# Mutating a helical minibinder against FtsE

The target is FtsE from Bacteroidota, the ATP-binding subunit of the bacterial cell division complex FtsEX.

Target sequence: MDEALIRYKNVYINQQELGVLEDVNLELNKGEFVYLIGKVGSGKTSLLKTIYGELDIQSGEAEVLGYNMTNIKRKHIPELRRRLGIVFQDFQLLTDRTVHANLSFVLRATGWTNKATIKARIEEVLDQVGMTGKGYKMPNELSGGEQQRIVIARAILNRPDIILADEPTGNLDTETGRKIVELLKSICATGSAIMMTTHNLHLLSEYPGVVYRFENHHIKEVTHEYSRMERSQNETEKGEKTTVTPQETAE

The site is a mix of helices, loops and a short stretch of strand, with exposed hydrophobic side chains set among lysines and arginines. Facing it is a 93-residue helical minibinder.

Starting binder: GEDELIDQSMLNLYKFAKEKKRILANAFDDRVDEIEEEGGDDADEQIAELYKAFKKANEAIYQEFRRFLRYIGEIFGFSEQSYKFLDSIYILL

A model of the two together, with the target as the first chain:
């Protein structure tokens, strides 16, 4: 079993003075794709904030990328964050400049200085997200799905170990959303682990992964509820009109 | 062309905020180490007060960043999406 990139055990998450999540137990392993599901306000964003060190953890065992999050030195927070990629639901691109300029700005803001190396990295990342040769386009020339591919490109620029994706398909139609999940899966297969929040539950059956459900201030792994076997059982409704199954009507 | 002037202004803003945050974080970590090494009966209380001051100082750095971001954005006509983009990069500092 590969080393856990995130390991939370008996973690309590509070925001200000309000208890958000109790007795959190979860893991994210290298190459793993994890879904976080639950109602709006159930604590998914608060969990993500603890992972990149914005929201403190003071109890339990919480390890992210080898850092103990209960006592992490503040000088190490930027080091942790450089190993994370973050995808937000809103397309957050600079609308007054090209795709290339957007990605270049992120690299320069995160410490890259060599112009040739920056250019080569941008070309590599655009290839990874299926946007080869489109660096010269303006964001308003892109479809919603293409814009989201660039947001994902931004998230992988610094070669993160973990990608945190907050509703990455929330503004997309169903077919475009499927293609974005396929892209995230392909990125996951090449090395980055992914933790994705979503309300789009049919994606879980089509693109399997580990599933955690947020409910009543708790998190529970519910992967089996979304397996193909579980999906088939759920599709066989209780009120089915006959008790004779189709397998008995062979020709 | 004009994107270079805007980029340089924003990169300088991040650079200044990043340096202030680095100095603050190092000062905080060093002071915590000193308090713990001294081992006084009130070490936990001292660290809690120090952490409260640290959070205030970090917030002040962020609000200074936000003020300059707004100023630059008014000059160059930033959209709300542009403000969100630039604010989201601050998380990486």

Binder helix 1 runs from the target's Arg97, Phe105 and Arg108 to its basic Lys73, Arg74 and Lys75. Helix 2 touches target Asp56 and Arg74, and helix 3 lies against the target loop carrying Gln92, Leu93 and Leu94.

All structures and binding effects here come from computation, and none has been measured. Each round mutates the reference, meaning the best binder so far, and is judged against it.

## Round 1: D29E/L86W

D29E/L86W is predicted to bind worse than the starting design. Binder Asp29 rests against target Lys73 and Arg74 and hydrogen-bonds to the backbone of Arg74 and Lys75. Glutamate, one methylene longer, keeps only the Lys73 packing and the Arg74 hydrogen bond, and the binder's Phe28 also leaves Arg74. Trp86 retains leucine's contacts with target Leu94 and Phe105 and adds Arg97. The losses cluster around position 29, although this pair alone cannot assign the blame.

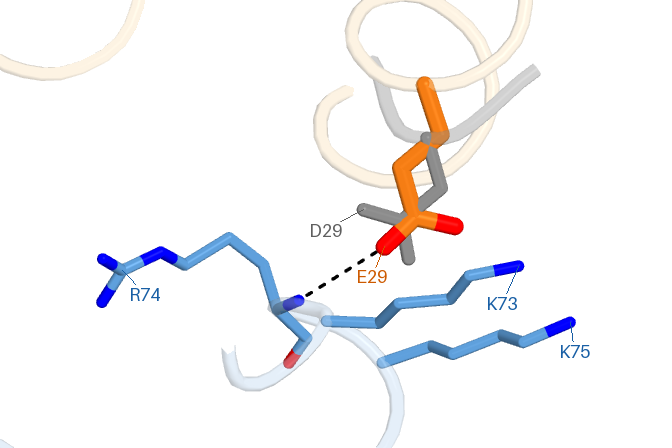
D29E beside target Lys73, Arg74 and Lys75, with the old side chain in gray, the new one in orange and target residues in blue. These views use one predicted model apiece and draw its polar contacts as dashes; the text counts only contacts that most of the models share.

## Round 2: D29E

With D29E alone, the modelled interaction gets much weaker. The binder can no longer be placed reliably, so there are no new contacts to inspect. Since the charge is unchanged, the likely problem is reach: aspartate holds its carboxylate at a suitable distance from the target backbone, and glutamate overshoots. The milder loss in round 1 suggests that Trp86 partly compensates in that background.

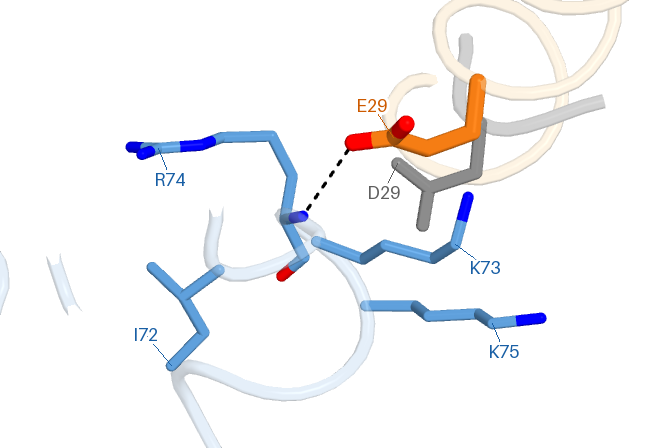
D29E with target Ile72, Lys73, Arg74 and Lys75.

## Round 3: F85D

F85D is predicted to destabilize the complex severely. Binder Phe85 nestles among target Gln92, Leu93, Leu94, Phe105, Val106 and Arg154, whereas the aspartate variant has no dependable docked position. A small carboxylate would leave this largely nonpolar pocket unfilled and would be costly to strip of water.

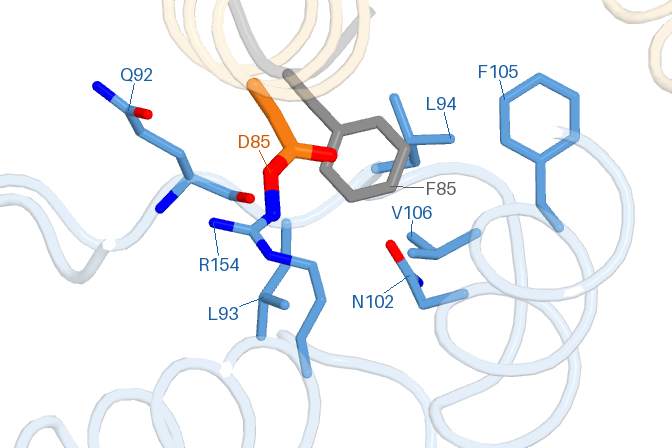
F85D among target residues including Leu93, Leu94, Phe105, Val106 and Arg154.

## Round 4: D29P

By the model, D29P is far less likely to bind, and no convincing complex emerges. Proline has no side-chain acceptor to replace the hydrogen bonds from Asp29 to the backbone of target Arg74 and Lys75. It may also distort binder helix 1.

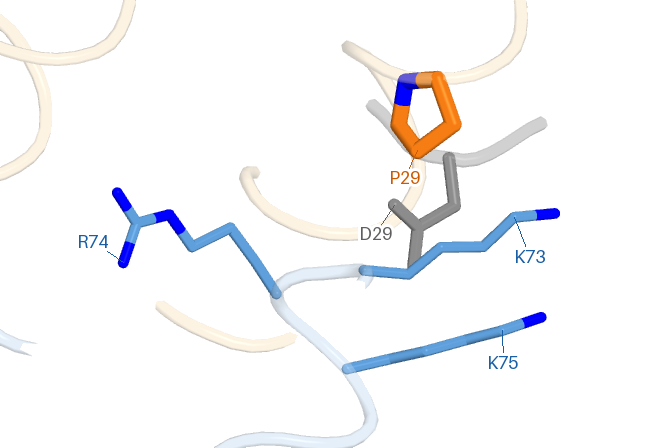
D29P next to target Lys73, Arg74 and Lys75.

## Round 5: G1D

G1D leaves predicted binding about the same. Neither glycine nor aspartate makes a lasting target contact from the binder's N-terminus. Elsewhere, binder Gln81 picks up a hydrogen bond to the backbone of target Leu93, with no evident benefit, and the mutation is not kept.

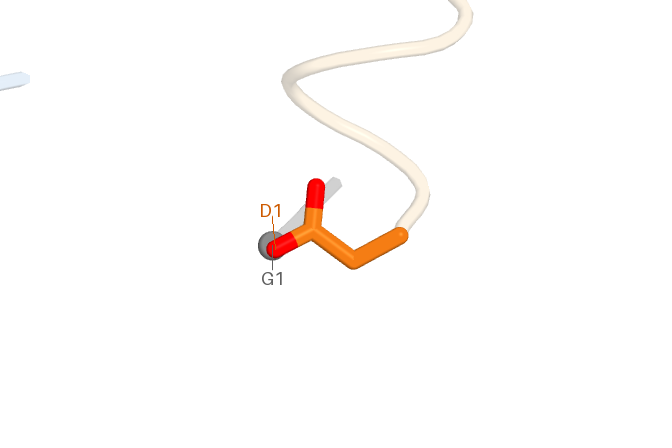
G1D, with no target residue near enough to show.

## Round 6: I91S

I91S is expected to reduce affinity. On binder helix 3, Ile91 leans on target Tyr52 while its backbone hydrogen-bonds to Arg81. Serine only grazes Arg81. The backbone bond disappears along with the packing, which suggests that the branched hydrophobic side chain helps seat this end of the helix.

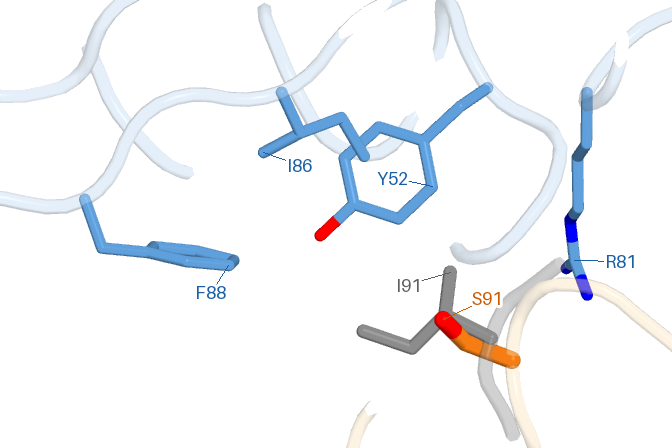
I91S with target Tyr52, Arg81, Ile86 and Phe88.

## Round 7: D7K

The charge reversal D7K is predicted to bind much worse. Asp7, early in binder helix 1, forms salt bridges with target Arg97 and Arg108 and touches Phe105. With lysine, the model finds no trustworthy arrangement of the two chains, probably because attraction to both arginines turns into repulsion. The starting design remains the reference.

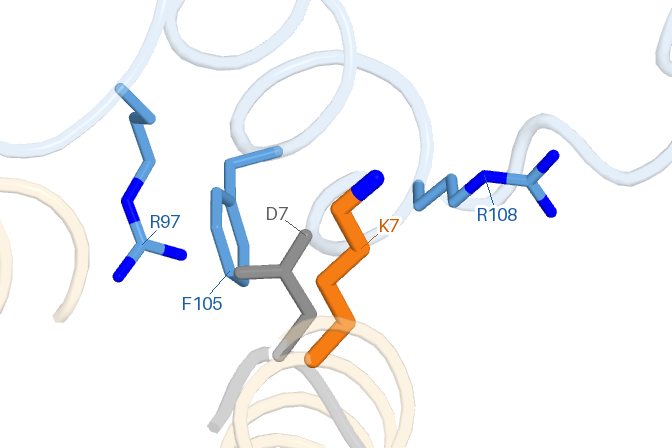
D7K alongside target Arg97, Phe105 and Arg108.

## Round 8: L92Y

With L92Y the modelled interaction gets much stronger, and this variant becomes the reference. Leu92, near the end of binder helix 3, contacts target Thr110. Tyrosine instead lies against target Arg81 and hydrogen-bonds to the backbone of Ile86, in the strand. Its neighbours gain packing too: binder Ile89 with target Ala109, and binder Ile91 with target Arg81 and Ile86. A flat ring tipped with a hydroxyl suits a spot that offers both an arginine and an accessible backbone, and it plausibly settles the whole helix end.

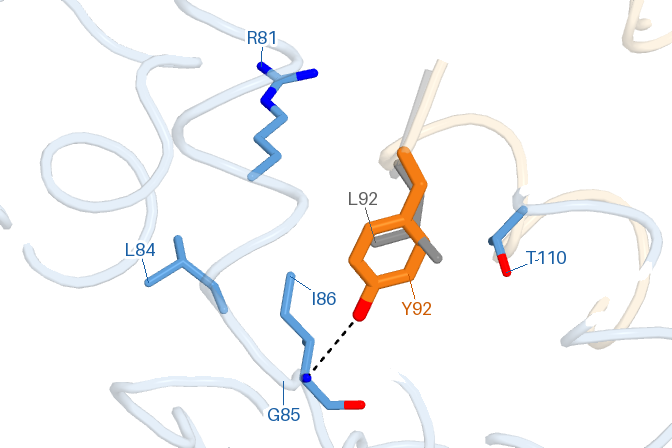
L92Y with target Arg81, Leu84, Gly85, Ile86 and Thr110.

## Round 9: A25Y/Y71K

A25Y/Y71K is expected to enhance affinity, and both mutations are carried forward. Binder Ala25 reaches only target Arg74, while Tyr25 extends from helix 1 across Arg74, Lys75 and Pro78. Proline and the aliphatic stems of basic residues make a reasonable bed for an aromatic ring. Position 71, on binder helix 2, has no persistent target contact before or after. The new packing is an appealing explanation, but the two mutations arrive together and neither can take the credit alone.

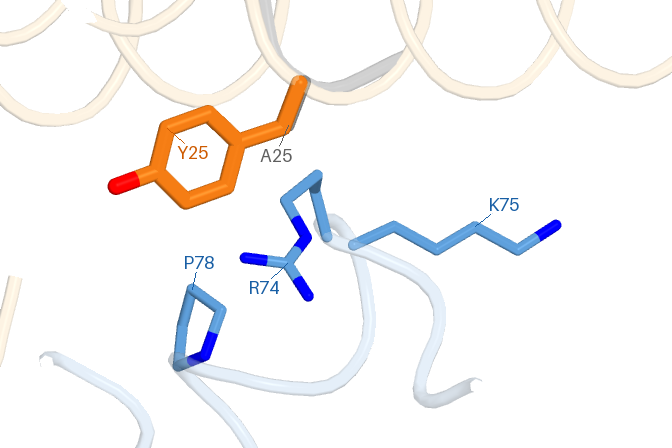
A25Y beside target Arg74, Lys75 and Pro78.

## Round 10: F85N

F85N makes the binder far less likely to bind, by the model. Asparagine still touches target Gln92, Leu93 and Leu94 but loses the ring's contacts with Phe105, Val106 and Arg154. Binder Ile89 also parts from target Ala109, and a new hydrogen bond from binder Ser82 to target Thr95 does not compensate. Since neutral asparagine and charged aspartate both fare badly, the missing hydrophobic bulk is the likely common cause.

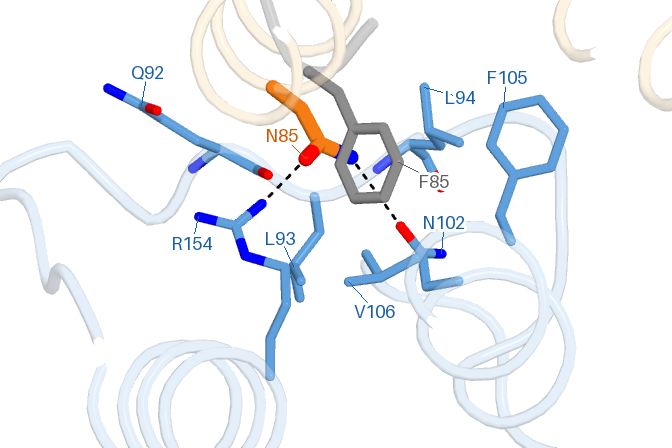
F85N among target residues including Gln92, Leu93, Leu94, Phe105 and Val106.

## Round 11: D7P

D7P is predicted to destabilize the complex. The salt bridges to target Arg97 and Arg108 vanish, and proline merely brushes Arg97 and Phe105. Nearby, the backbone of binder Leu5 gains a hydrogen bond to target Arg97, and binder Ile6 meets Phe105. The penalty is smaller than for D7K, albeit against a different reference, which fits the idea that removing the negative charge costs less than reversing it.

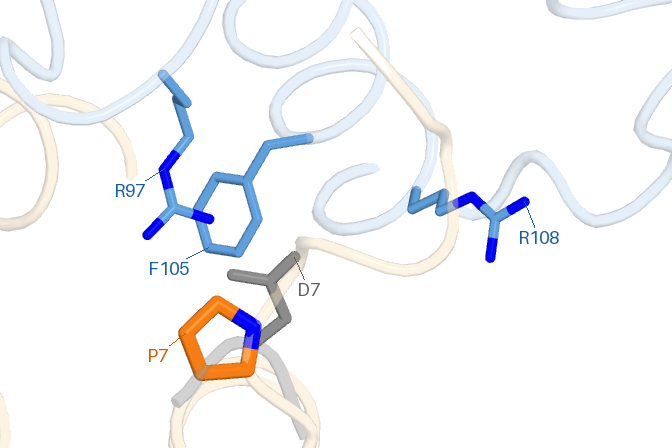
D7P with target Arg97, Phe105 and Arg108.

## Round 12: I6E

Predicted affinity is essentially unchanged by I6E, so the reference keeps isoleucine. Binder Ile6 makes only glancing contact with target Arg97. Glutamate forms a salt bridge with that arginine but also comes close to target Asp96, and the attraction and repulsion may roughly cancel.

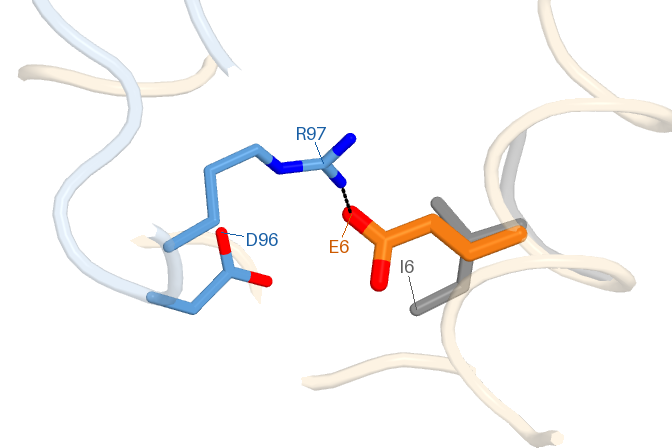
I6E near target Asp96 and Arg97.

## Round 13: L86Y

L86Y is predicted to bind better and joins the reference. On binder helix 3, tyrosine covers the same target residues as leucine, Leu94 and Phe105. The visible gains lie elsewhere. Binder Asp3 trades an unfavorable approach to target Asp96 for packing and a salt bridge with Arg97, and binder Gln81 hydrogen-bonds to the backbone of target Phe91. A large aromatic ring may fit this surface better and subtly adjust how the binder sits, in keeping with the apparent help from Trp86 in round 1.

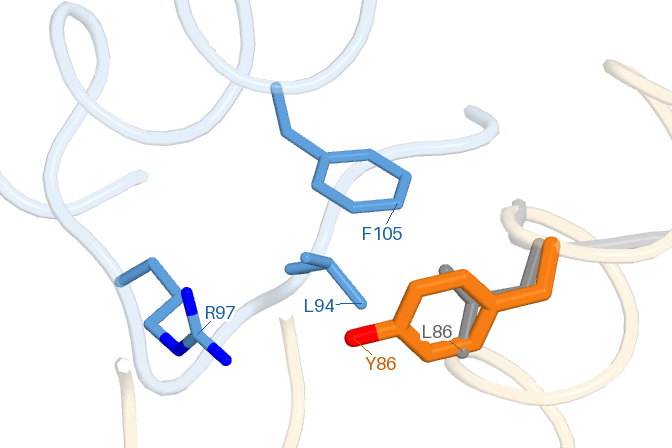
L86Y with target Leu94, Arg97 and Phe105.

## Round 14: Y86H

Y86H is expected to reduce affinity sharply. Histidine still contacts target Leu94 and Phe105, so its immediate partners do not explain the drop. However, binder Asp3 loses its hold on target Arg97 and is again near Asp96, and binder Ser88 loses its hydrogen bond to target Gln92. Histidine is smaller than tyrosine and more polar than leucine, so the position seems to need hydrophobic surface as well as a ring.

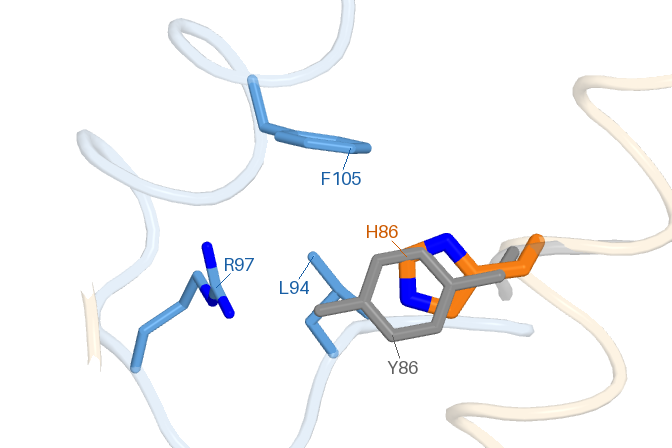
Y86H beside target Leu94, Arg97 and Phe105.

## Round 15: F54L

With F54L, the modelled interaction holds about steady, and the reference is unchanged. From binder helix 2, leucine touches target Arg74 as phenylalanine does. Binder Tyr51 loses its hydrogen bond to target Asp56, binder Ile91 and Tyr92 lose their packing with target Arg81, and Tyr92 gains Thr110. These shifts have little net effect, and position 54 apparently does not require a ring.

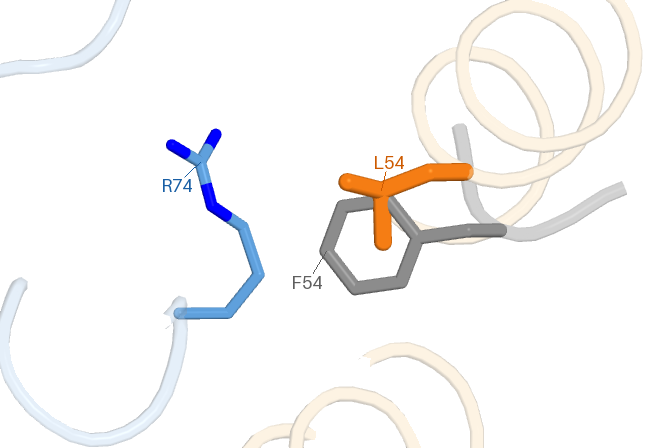
F54L next to target Arg74.

## Round 16: Y25D

Y25D is about as likely to bind as the reference, by the model, and is not adopted. Aspartate keeps the contact with target Arg74 but gives up Lys75 and Pro78. Meanwhile, binder Lys55 gains a salt bridge with target Asp56, and binder Tyr92 moves its hydrogen bond from the backbone of target Ile86 to that of Leu84. A negative charge beside this basic patch may offset the lost packing. Alternatively, the ring may contribute less than its contacts in round 9 suggest.

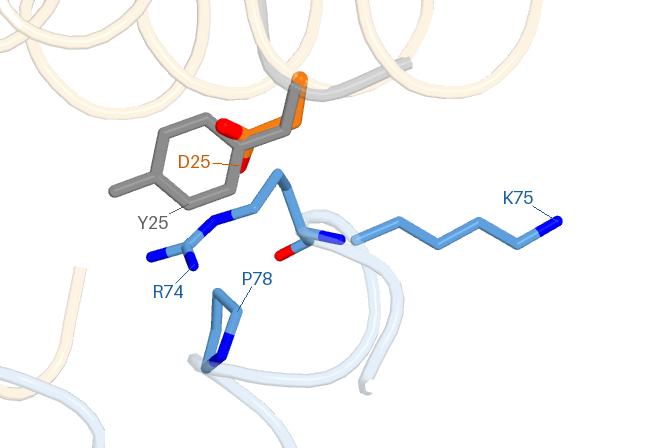
Y25D with target Arg74, Lys75 and Pro78.

## Round 17: D29W

D29W is predicted to destabilize the complex greatly. Tryptophan touches only target Lys73, and the hydrogen bonds to the backbone of Arg74 and Lys75 are gone. Binder Phe28 also leaves target Arg74, while binder Asp33 and Asp3 lose their salt bridges to target Lys73 and Arg97, respectively. The indole cannot replace the carboxylate, and its bulk probably pushes helix 1 out of position.

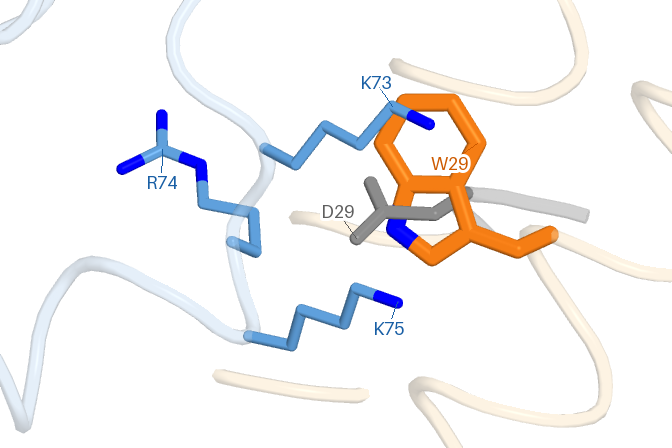
D29W alongside target Lys73, Arg74 and Lys75.

## The resulting design: A25Y/Y71K/L86Y/L92Y

The best variant in the series is the reference from round 13. It is predicted to bind far better than the starting design, and its interface is modelled with confidence.

Final binder: GEDELIDQSMLNLYKFAKEKKRILYNAFDDRVDEIEEEGGDDADEQIAELYKAFKKANEAIYQEFRRFLRKIGEIFGFSEQSYKFYDSIYIYL

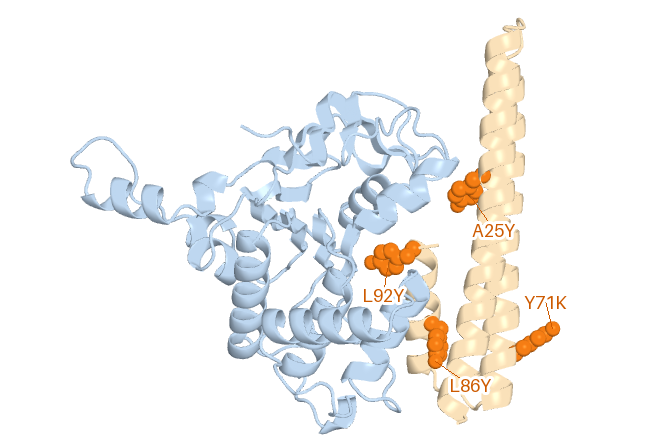
The whole final complex, with FtsE in pale blue, the binder in pale orange and the side chains that differ from the start as orange spheres.

## What FtsE wants from a binder

The predictions favor large hydrophobic side chains on binder helix 3. Phe85 fills the pocket around target Leu94, Phe105 and Val106, and Ile91 sits against target Tyr52. Tyrosine is preferred to leucine at binder position 86 and especially at 92, where it can hydrogen-bond to the target's strand. Smaller, polar replacements at 85, 86 and 91 all weaken predicted binding.

On binder helix 1, the model favors aspartates at 7 and 29. Asp7 pairs with target Arg97 and Arg108, so lysine and proline are best avoided there. Asp29 seems to need its short reach to meet the backbone of target Arg74 and Lys75, since glutamate, proline and tryptophan each carry a large predicted penalty. Binder Met10, Leu11, Tyr14 and Ile89 also surround target Phe105, although no mutation tests their contribution.

Binder positions 1, 6, 25 and 54 look more permissive. An added salt bridge at the margin need not improve predicted affinity, particularly with a like charge next door. Above all, the predictions favor keeping the two aspartates in place and the hydrophobic face of helix 3 well filled.